# Antibody swaps against a DUF6884 domain-containing protein

The target, a DUF6884 domain-containing protein: MKIYITHCSAQKNDLVKGSAVPPDVLYTSSKIQGFINNCKKLNVEWAIFSDLYGVIFSYEQIEWYDKHPNKVTETEYQQLLSEFDEKLRNYSEIWFYHHPKYFHKIYKRILDETTLKNKLHTFTHIYEIT

The starting antibody Fv, numbered sequentially along each chain (H: marks heavy-chain residues, L: light-chain residues, and target residues have no prefix): VH: QVQLQQSGPELVRPGVSVKISCKGSGYTSTPYKMHWVKQSHAKSLEWIGVFNTVNGNINYNQKFKGRATMTVDKSSSTAYMELARLTSEDSAIYYCARRSLRDILRSGMEYWGQGTSVTVSS VL: DIVLTQSPASLAVSLGQRATISCRASESLYSKGKNSLNWFQQKPGQPPKLLISAATYLRSGVPARFIGSGSGTDFSLNIHPVEEDDTAMYFCQQDSRFRSTFGGGTKLEIK

All structures and effects on binding described here were computed, not measured.

## Trial 1: H:G56R, H:N57K and H:R106K

The first trial made two swaps in CDR-H2 and one in CDR-H3. H:G56 only grazed N90, while H:N57 hydrogen-bonded to N90 and the backbone of E86 and rested against R89. H:R106 formed a salt bridge with E63.

The variant was expected to be a much weaker binder than the starting design. It had no reliable modelled pose, so its contacts could not be read. Two new positive charges near R89, along with the loss of the asparagine's hydrogen bonds, may have been responsible, but the swaps were not tested separately.

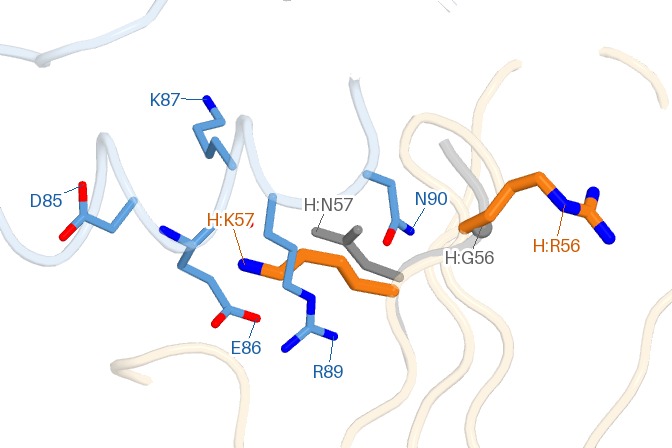
H:N57K and H:G56R laid onto the earlier design's pose near E86, R89 and N90, with old side chains in gray, new ones in orange and target residues in blue. In every panel, a dashed line is a polar contact in that particular model; the text goes by what most predictions agree on, which may be fewer bonds.

## Trial 2: H:L101I, H:L105K and H:R106L

All three swaps fell in CDR-H3. H:L101 lay against Y59, H:L105 against I62 and E63, and H:R106 paired with the charge of E63.

Together they were predicted to diminish binding sharply, and the starting design stayed in place. Again no trustworthy pose emerged. Putting a charge beside the nonpolar I62 while removing the partner of E63 could have mismatched this surface, though no single swap can be blamed.

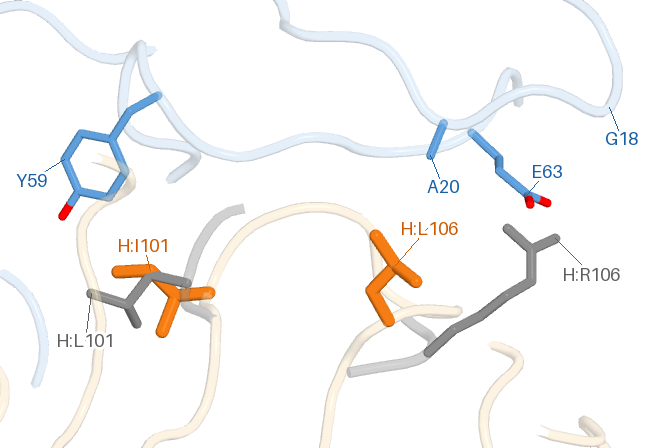
H:L101I and H:R106L overlaid on the earlier design's pose, with the target's A20, Y59 and E63.

## Trial 3: H:N52H

H:N52, in CDR-H2, had no consistent contact with the target. This trial replaced it with histidine.

The result was a better predicted binder, and H:N52H was carried forward in the best design so far. The histidine lightly touched F57 and Y59. Its ring probably suited this aromatic patch, where H:P31, H:V54 and H:L101 already gathered around Y59, although such light contact only partly explains the gain.

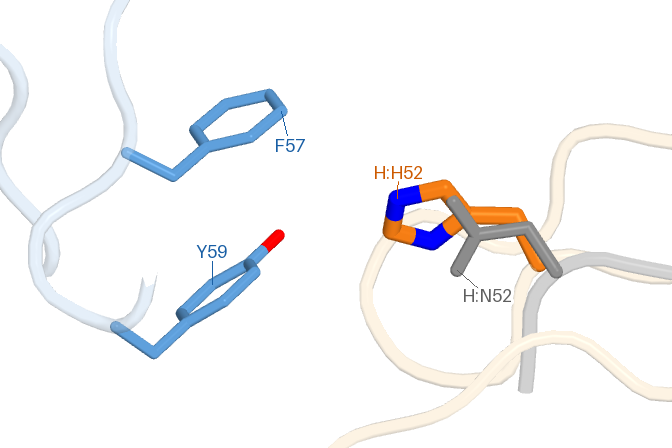
H:N52H beside the target's F57 and Y59.

## Trial 4: H:P31R, H:N55D and H:N59S

H:P31, in CDR-H1, sat against Y59. In CDR-H2, H:N55 hydrogen-bonded to the backbone of K87 and, through its own backbone, to N90, while H:N59 hydrogen-bonded to E86.

Swapping all three brought a large predicted loss against the best design so far, and the complex could not be modelled with confidence. Aspartate lacks asparagine's side-chain hydrogen-bond donor, serine has less reach, and arginine is far longer and more flexible than proline. Any of these differences could have mattered.

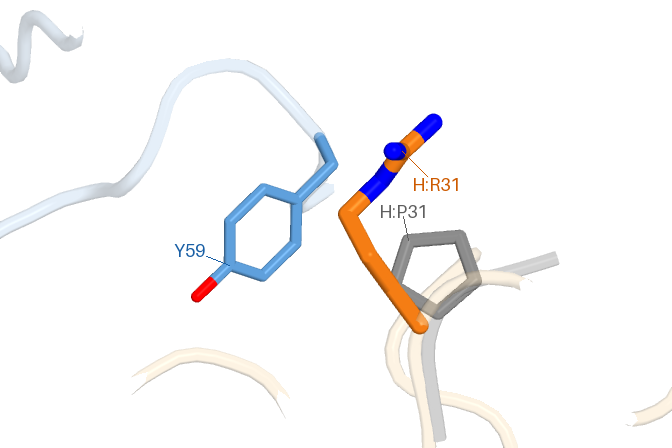
H:P31R placed on the earlier design's pose, next to the target's Y59.

## Trial 5: H:I104S

H:I104, in CDR-H3, nestled against E60 and I62 in a target loop. Here it became a small, polar serine.

The swap was expected to reduce affinity. Serine made a hydrogen bond to the backbone of Q61 but gave up the isoleucine's packing. The new bond apparently did not repay the lost nonpolar contact.

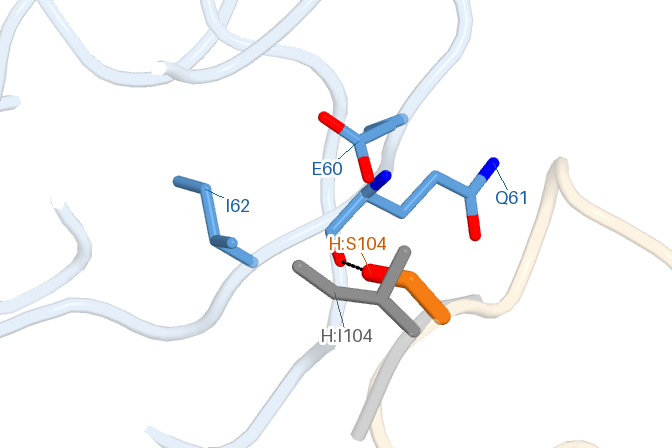
H:I104S with the target's E60, Q61 and I62.

## Trial 6: H:R102K

H:R102, also in CDR-H3, leaned on Q61 and shared a backbone-to-backbone hydrogen bond with it. Lysine kept the positive charge but changed the tip of the side chain.

Predicted binding was essentially unchanged, and the swap was not kept. Lysine reproduced both interactions, which suggests that they depended on the backbone and a long side chain more than on arginine's guanidinium group.

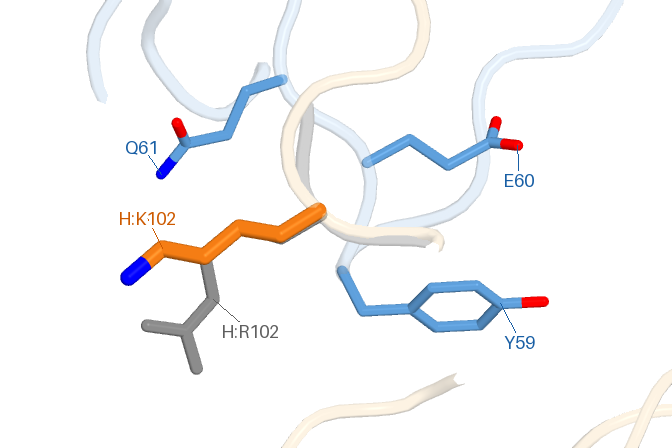
H:R102K alongside the target's Y59, E60 and Q61.

## Trial 7: L:S31D

In CDR-L1, L:S31 hydrogen-bonded to Q79 on a target helix. This trial put an aspartate there.

The variant was a far poorer predicted binder, with no dependable pose. The same helix carries E83 about a turn from Q79, so the added negative charge may have been repelled. It could also have competed with E83 for the neighboring L:K32, which formed a salt bridge with that glutamate.

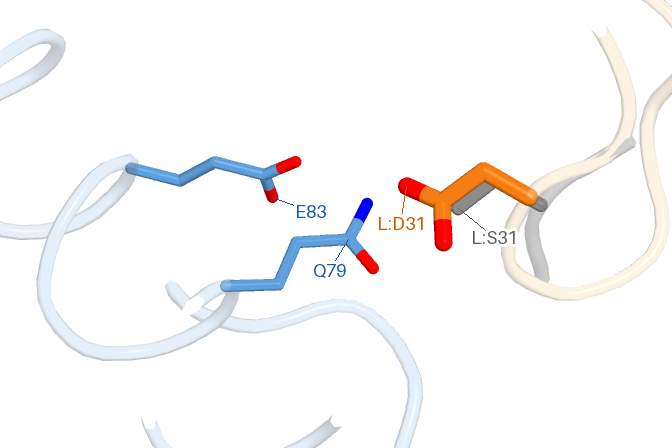
L:S31D superimposed on the earlier design's pose, near the target's Q79 and E83.

## Trial 8: H:L105V

In the best design so far, H:L105 of CDR-H3 touched Y53, I62 and E63. Valine is also nonpolar, but one carbon shorter.

This swap was predicted to diminish binding. Valine still met I62 and E63 but no longer reached Y53, so leucine's extra length seems to have been useful. Elsewhere H:H52 gained a hydrogen bond to Y59, which was not enough to compensate.

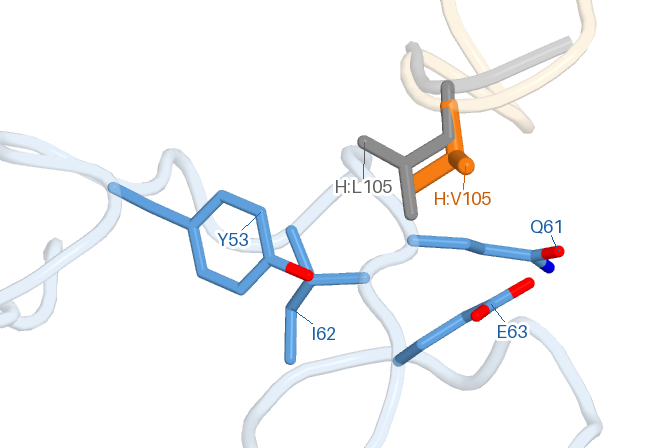
H:L105V among the target's Y53, Q61, I62 and E63.

## Trial 9: H:D103E

H:D103, in CDR-H3, only brushed A20 and Q61. Glutamate lengthened the side chain while keeping its charge.

Expected affinity stayed about level, and aspartate was retained. The glutamate had no lasting contact with the target. With so little contact to lose, one acidic residue could apparently stand in for the other.

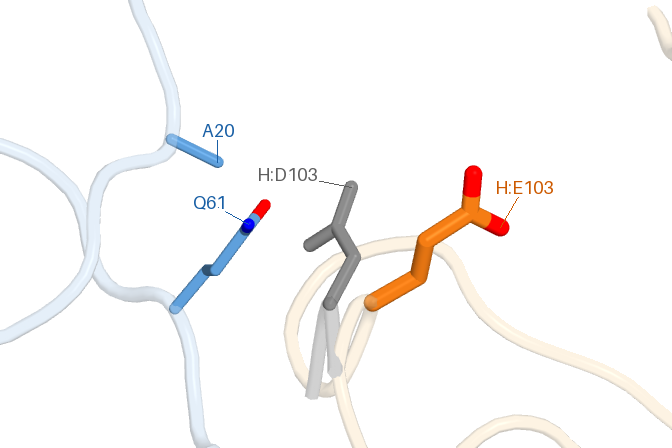
H:D103E near the target's A20 and Q61.

## Trial 10: L:F98L

L:F98, in CDR-L3, lay across E83, E86 and K87 on the target helix. It was swapped for leucine.

A steep predicted loss followed, and the variant found no convincing pose. Glutamate and lysine have nonpolar stems beneath their charged tips, and a flat ring can cover several at once. The smaller, branched leucine probably could not do the same.

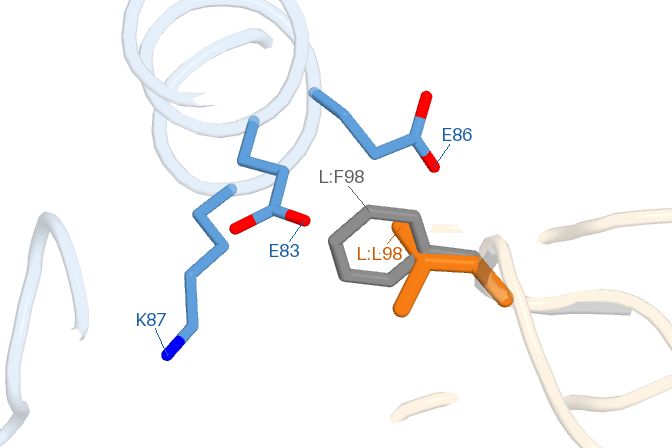
L:F98L set onto the earlier design's pose, with the target's E83, E86 and K87.

## Trial 11: H:N59G

This trial removed the side chain of H:N59, the CDR-H2 residue that hydrogen-bonded to E86.

The design was expected to be a much weaker binder. Glycine made no regular contact, and the effects spread: H:R102 lost its packing with Q61, H:L105 left Y53, and L:S31 lost its bond to Q79, though H:H52 gained one to Y59. The asparagine may therefore have helped seat the whole antibody, or glycine may have loosened the loop.

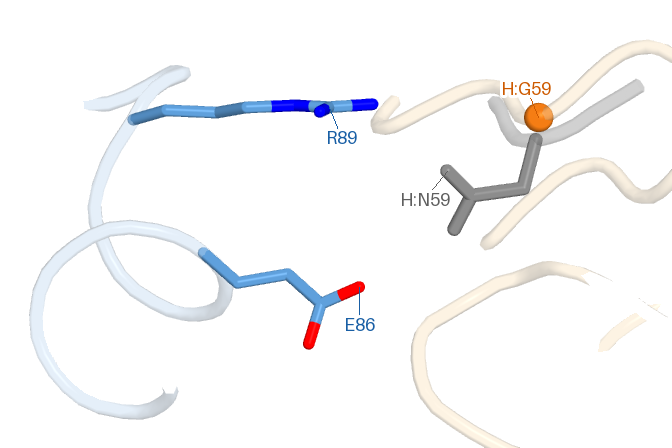
H:N59G opposite the target's E86 and R89.

## Trial 12: H:D103Y

Here H:D103, with its faint contacts to A20 and Q61, became a bulky tyrosine.

The swap was expected to reduce affinity. Tyrosine settled against Q61, but the adjacent H:I104 lost contact with I62. The ring may have gained its own contact at the cost of shifting CDR-H3 away from a more useful one.

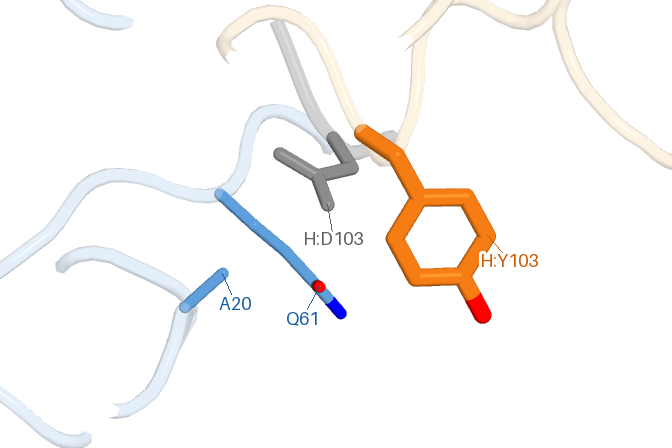
H:D103Y with the target's A20 and Q61.

## Trial 13: H:D103L

The same aspartate at the edge of A20 and Q61 was next replaced by leucine, which is similar in shape but nonpolar.

Leucine was predicted to diminish binding greatly. It made only glancing contact with Q61, and the contacts do not explain so large a drop. Since glutamate was tolerated and tyrosine and leucine were not, an acidic side chain might support the loop's shape or suit a solvent-exposed spot.

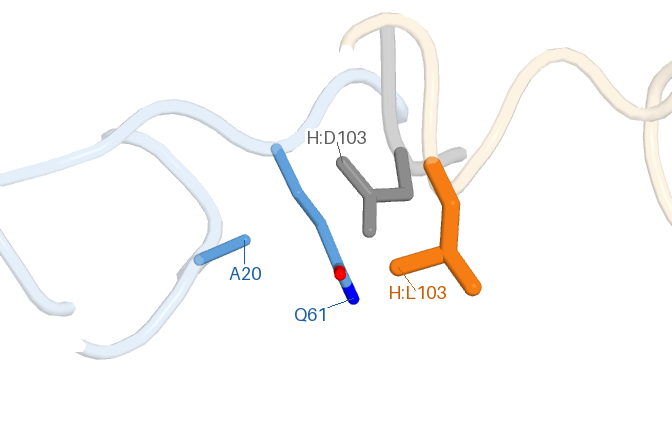
H:D103L shown with the target's A20 and Q61.

## Trial 14: H:D103F, L:S31A and L:F98H

These swaps spanned three loops. H:D103 skimmed A20 and Q61, L:S31 hydrogen-bonded to Q79, and L:F98 covered E83, E86 and K87.

The combination was a poorer predicted binder. H:F103 pressed against A20 and Q61, and L:A31 hardly reached Q79. L:H98 kept the phenylalanine's contacts and added a hydrogen bond to E83, consistent with a flat ring fitting there.

Elsewhere, L:K32 gained packing with E83 but lost its bond to the backbone of Y53. H:R102 lost its packing with Q61, and H:I104 came away from I62, as it had with tyrosine next door. These losses may have outweighed the additions, but the cost cannot be assigned to one swap.

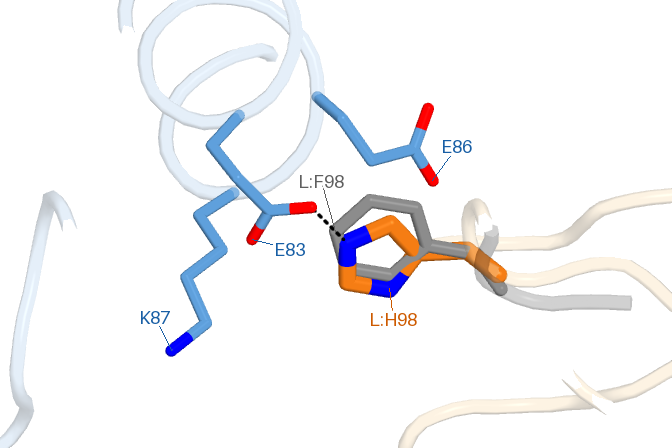
L:F98H against the target's E83, E86 and K87.

## Trial 15: H:I104E

This trial returned to H:I104, which rested on E60 and I62, and introduced glutamate.

The predicted loss was large. Glutamate still touched E60, bringing two negative charges close together, but no longer packed against I62. H:L105 also lost Y53. Charge repulsion on top of lost nonpolar contact would explain why it fared worse than serine.

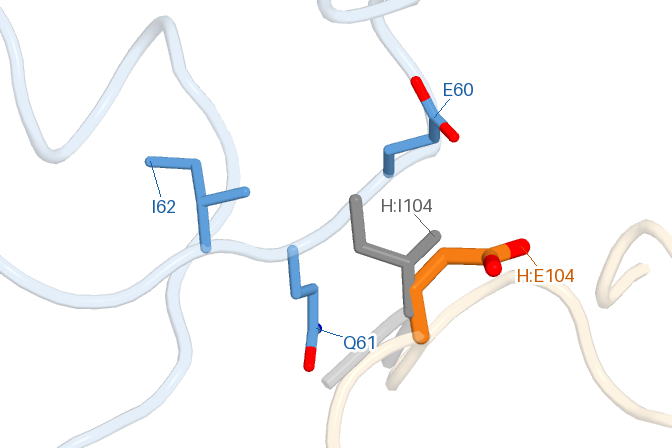
H:I104E beside the target's E60, Q61 and I62.

## Trial 16: H:N57Y, H:I58D and H:I104H

In the best design so far, H:N57 hydrogen-bonded to R89, N90 and the backbone of E86, and also lay against R89. H:I58 bonded to R89 through its backbone, and H:I104 contacted E60 and I62.

With all three swapped, the antibody was expected to be a weaker binder. H:Y57 hydrogen-bonded to E86 and packed against E86 and R89, without the bonds to R89 and N90. H:D58 kept the backbone bond. H:H104 touched I62 and made a backbone-to-backbone bond with Q61.

Around them, H:H52 gained a bond to Y59 and H:N55 reached M1. However, H:N55 lost its bond to K87, H:N59 lost its bond to E86, and H:L105 left I62. Disruption of the CDR-H2 hydrogen-bond network is a plausible cause, though the CDR-H3 swap may have contributed too.

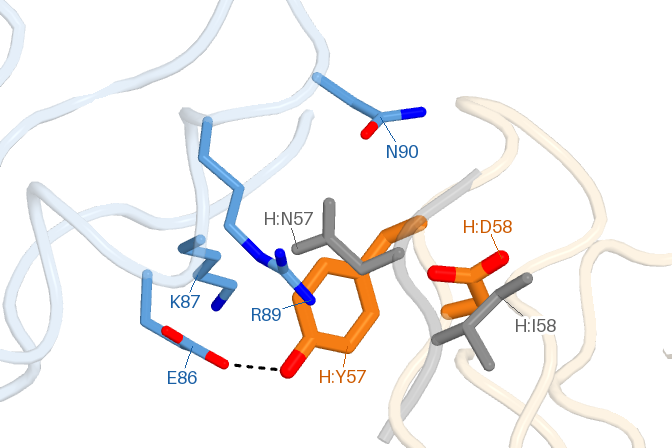
H:N57Y and H:I58D with the target's E86, K87, R89 and N90.

## Trial 17: H:R102Q, H:R106K and L:G33R

H:R102 held Q61 through packing and a backbone bond, and H:R106 formed the salt bridge with E63. L:G33, in CDR-L1, had no persistent contact with the target.

This set was predicted to boost binding, and all three swaps were carried forward. H:Q102 preserved both interactions with Q61, while H:K106 lost the salt bridge and only grazed E63. L:R33 reached new ground, lying against L52 and hydrogen-bonding to the backbone of W64. H:H52 also bonded to Y59.

The new light-chain contacts offer a plausible explanation, but no trial isolated L:G33R. H:R106K had also appeared in trial 1, so its presence here suggests that it was not the sole cause of that loss.

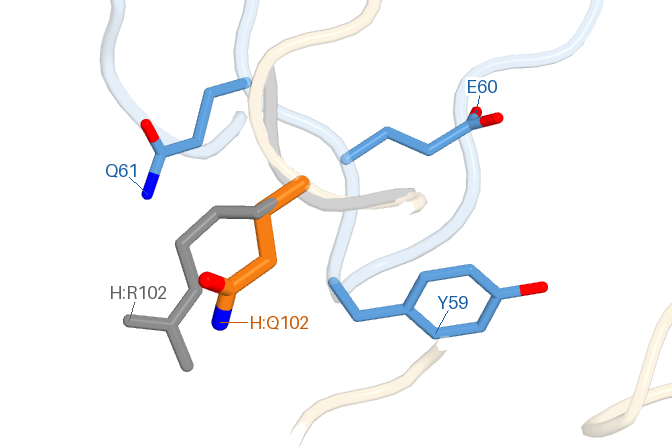
H:R102Q next to the target's Y59, E60 and Q61.

## The final design

The best design overall came from trial 17 and carried H:N52H, H:R102Q, H:R106K and L:G33R. It was expected to be a much stronger binder than the starting antibody, and its interface was modelled with confidence.

Its sequence: VH: QVQLQQSGPELVRPGVSVKISCKGSGYTSTPYKMHWVKQSHAKSLEWIGVFHTVNGNINYNQKFKGRATMTVDKSSSTAYMELARLTSEDSAIYYCARRSLQDILKSGMEYWGQGTSVTVSS VL: DIVLTQSPASLAVSLGQRATISCRASESLYSKRKNSLNWFQQKPGQPPKLLISAATYLRSGVPARFIGSGSGTDFSLNIHPVEEDDTAMYFCQQDSRFRSTFGGGTKLEIK

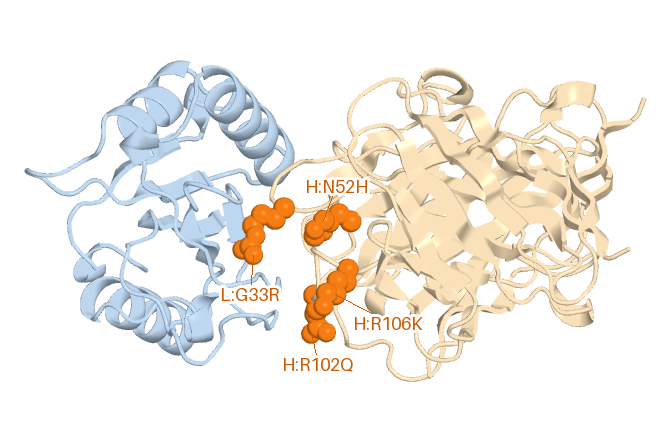
The whole final complex, with the target in pale blue, the binder in pale orange and the side chains that differ from the start as orange spheres.

## What this target wants from a binder

Along the helix from Q79 to R89 and the adjoining N90, the predictions favor neutral hydrogen-bonding side chains and a flat ring. That means serine at L:31 for Q79, phenylalanine at L:98 across E83, E86 and K87, and asparagine at H:59 for E86. The asparagines at H:55 and H:57 complete this network, though they were only changed in combinations. L:K32, which was never swapped, supplies a positive partner for E83.

Along the loop from Y59 to E63, they favor nonpolar side chains with enough reach, namely isoleucine at H:104 and leucine at H:105, and histidine at H:52 beside Y59. H:102 kept its backbone bond to Q61 as arginine, lysine or glutamine, and H:103 did best when acidic. Arginine at L:33 extended the interface to L52 and W64 in a favored combination that did without the salt bridge to E63.

The predictions argue against negative charge at H:104 or L:31, near the target's glutamates, and against large uncharged residues at H:103. They also disfavor trimming H:N59, H:I104, H:L105 or L:F98. A new contact was often not enough when established ones were lost in exchange.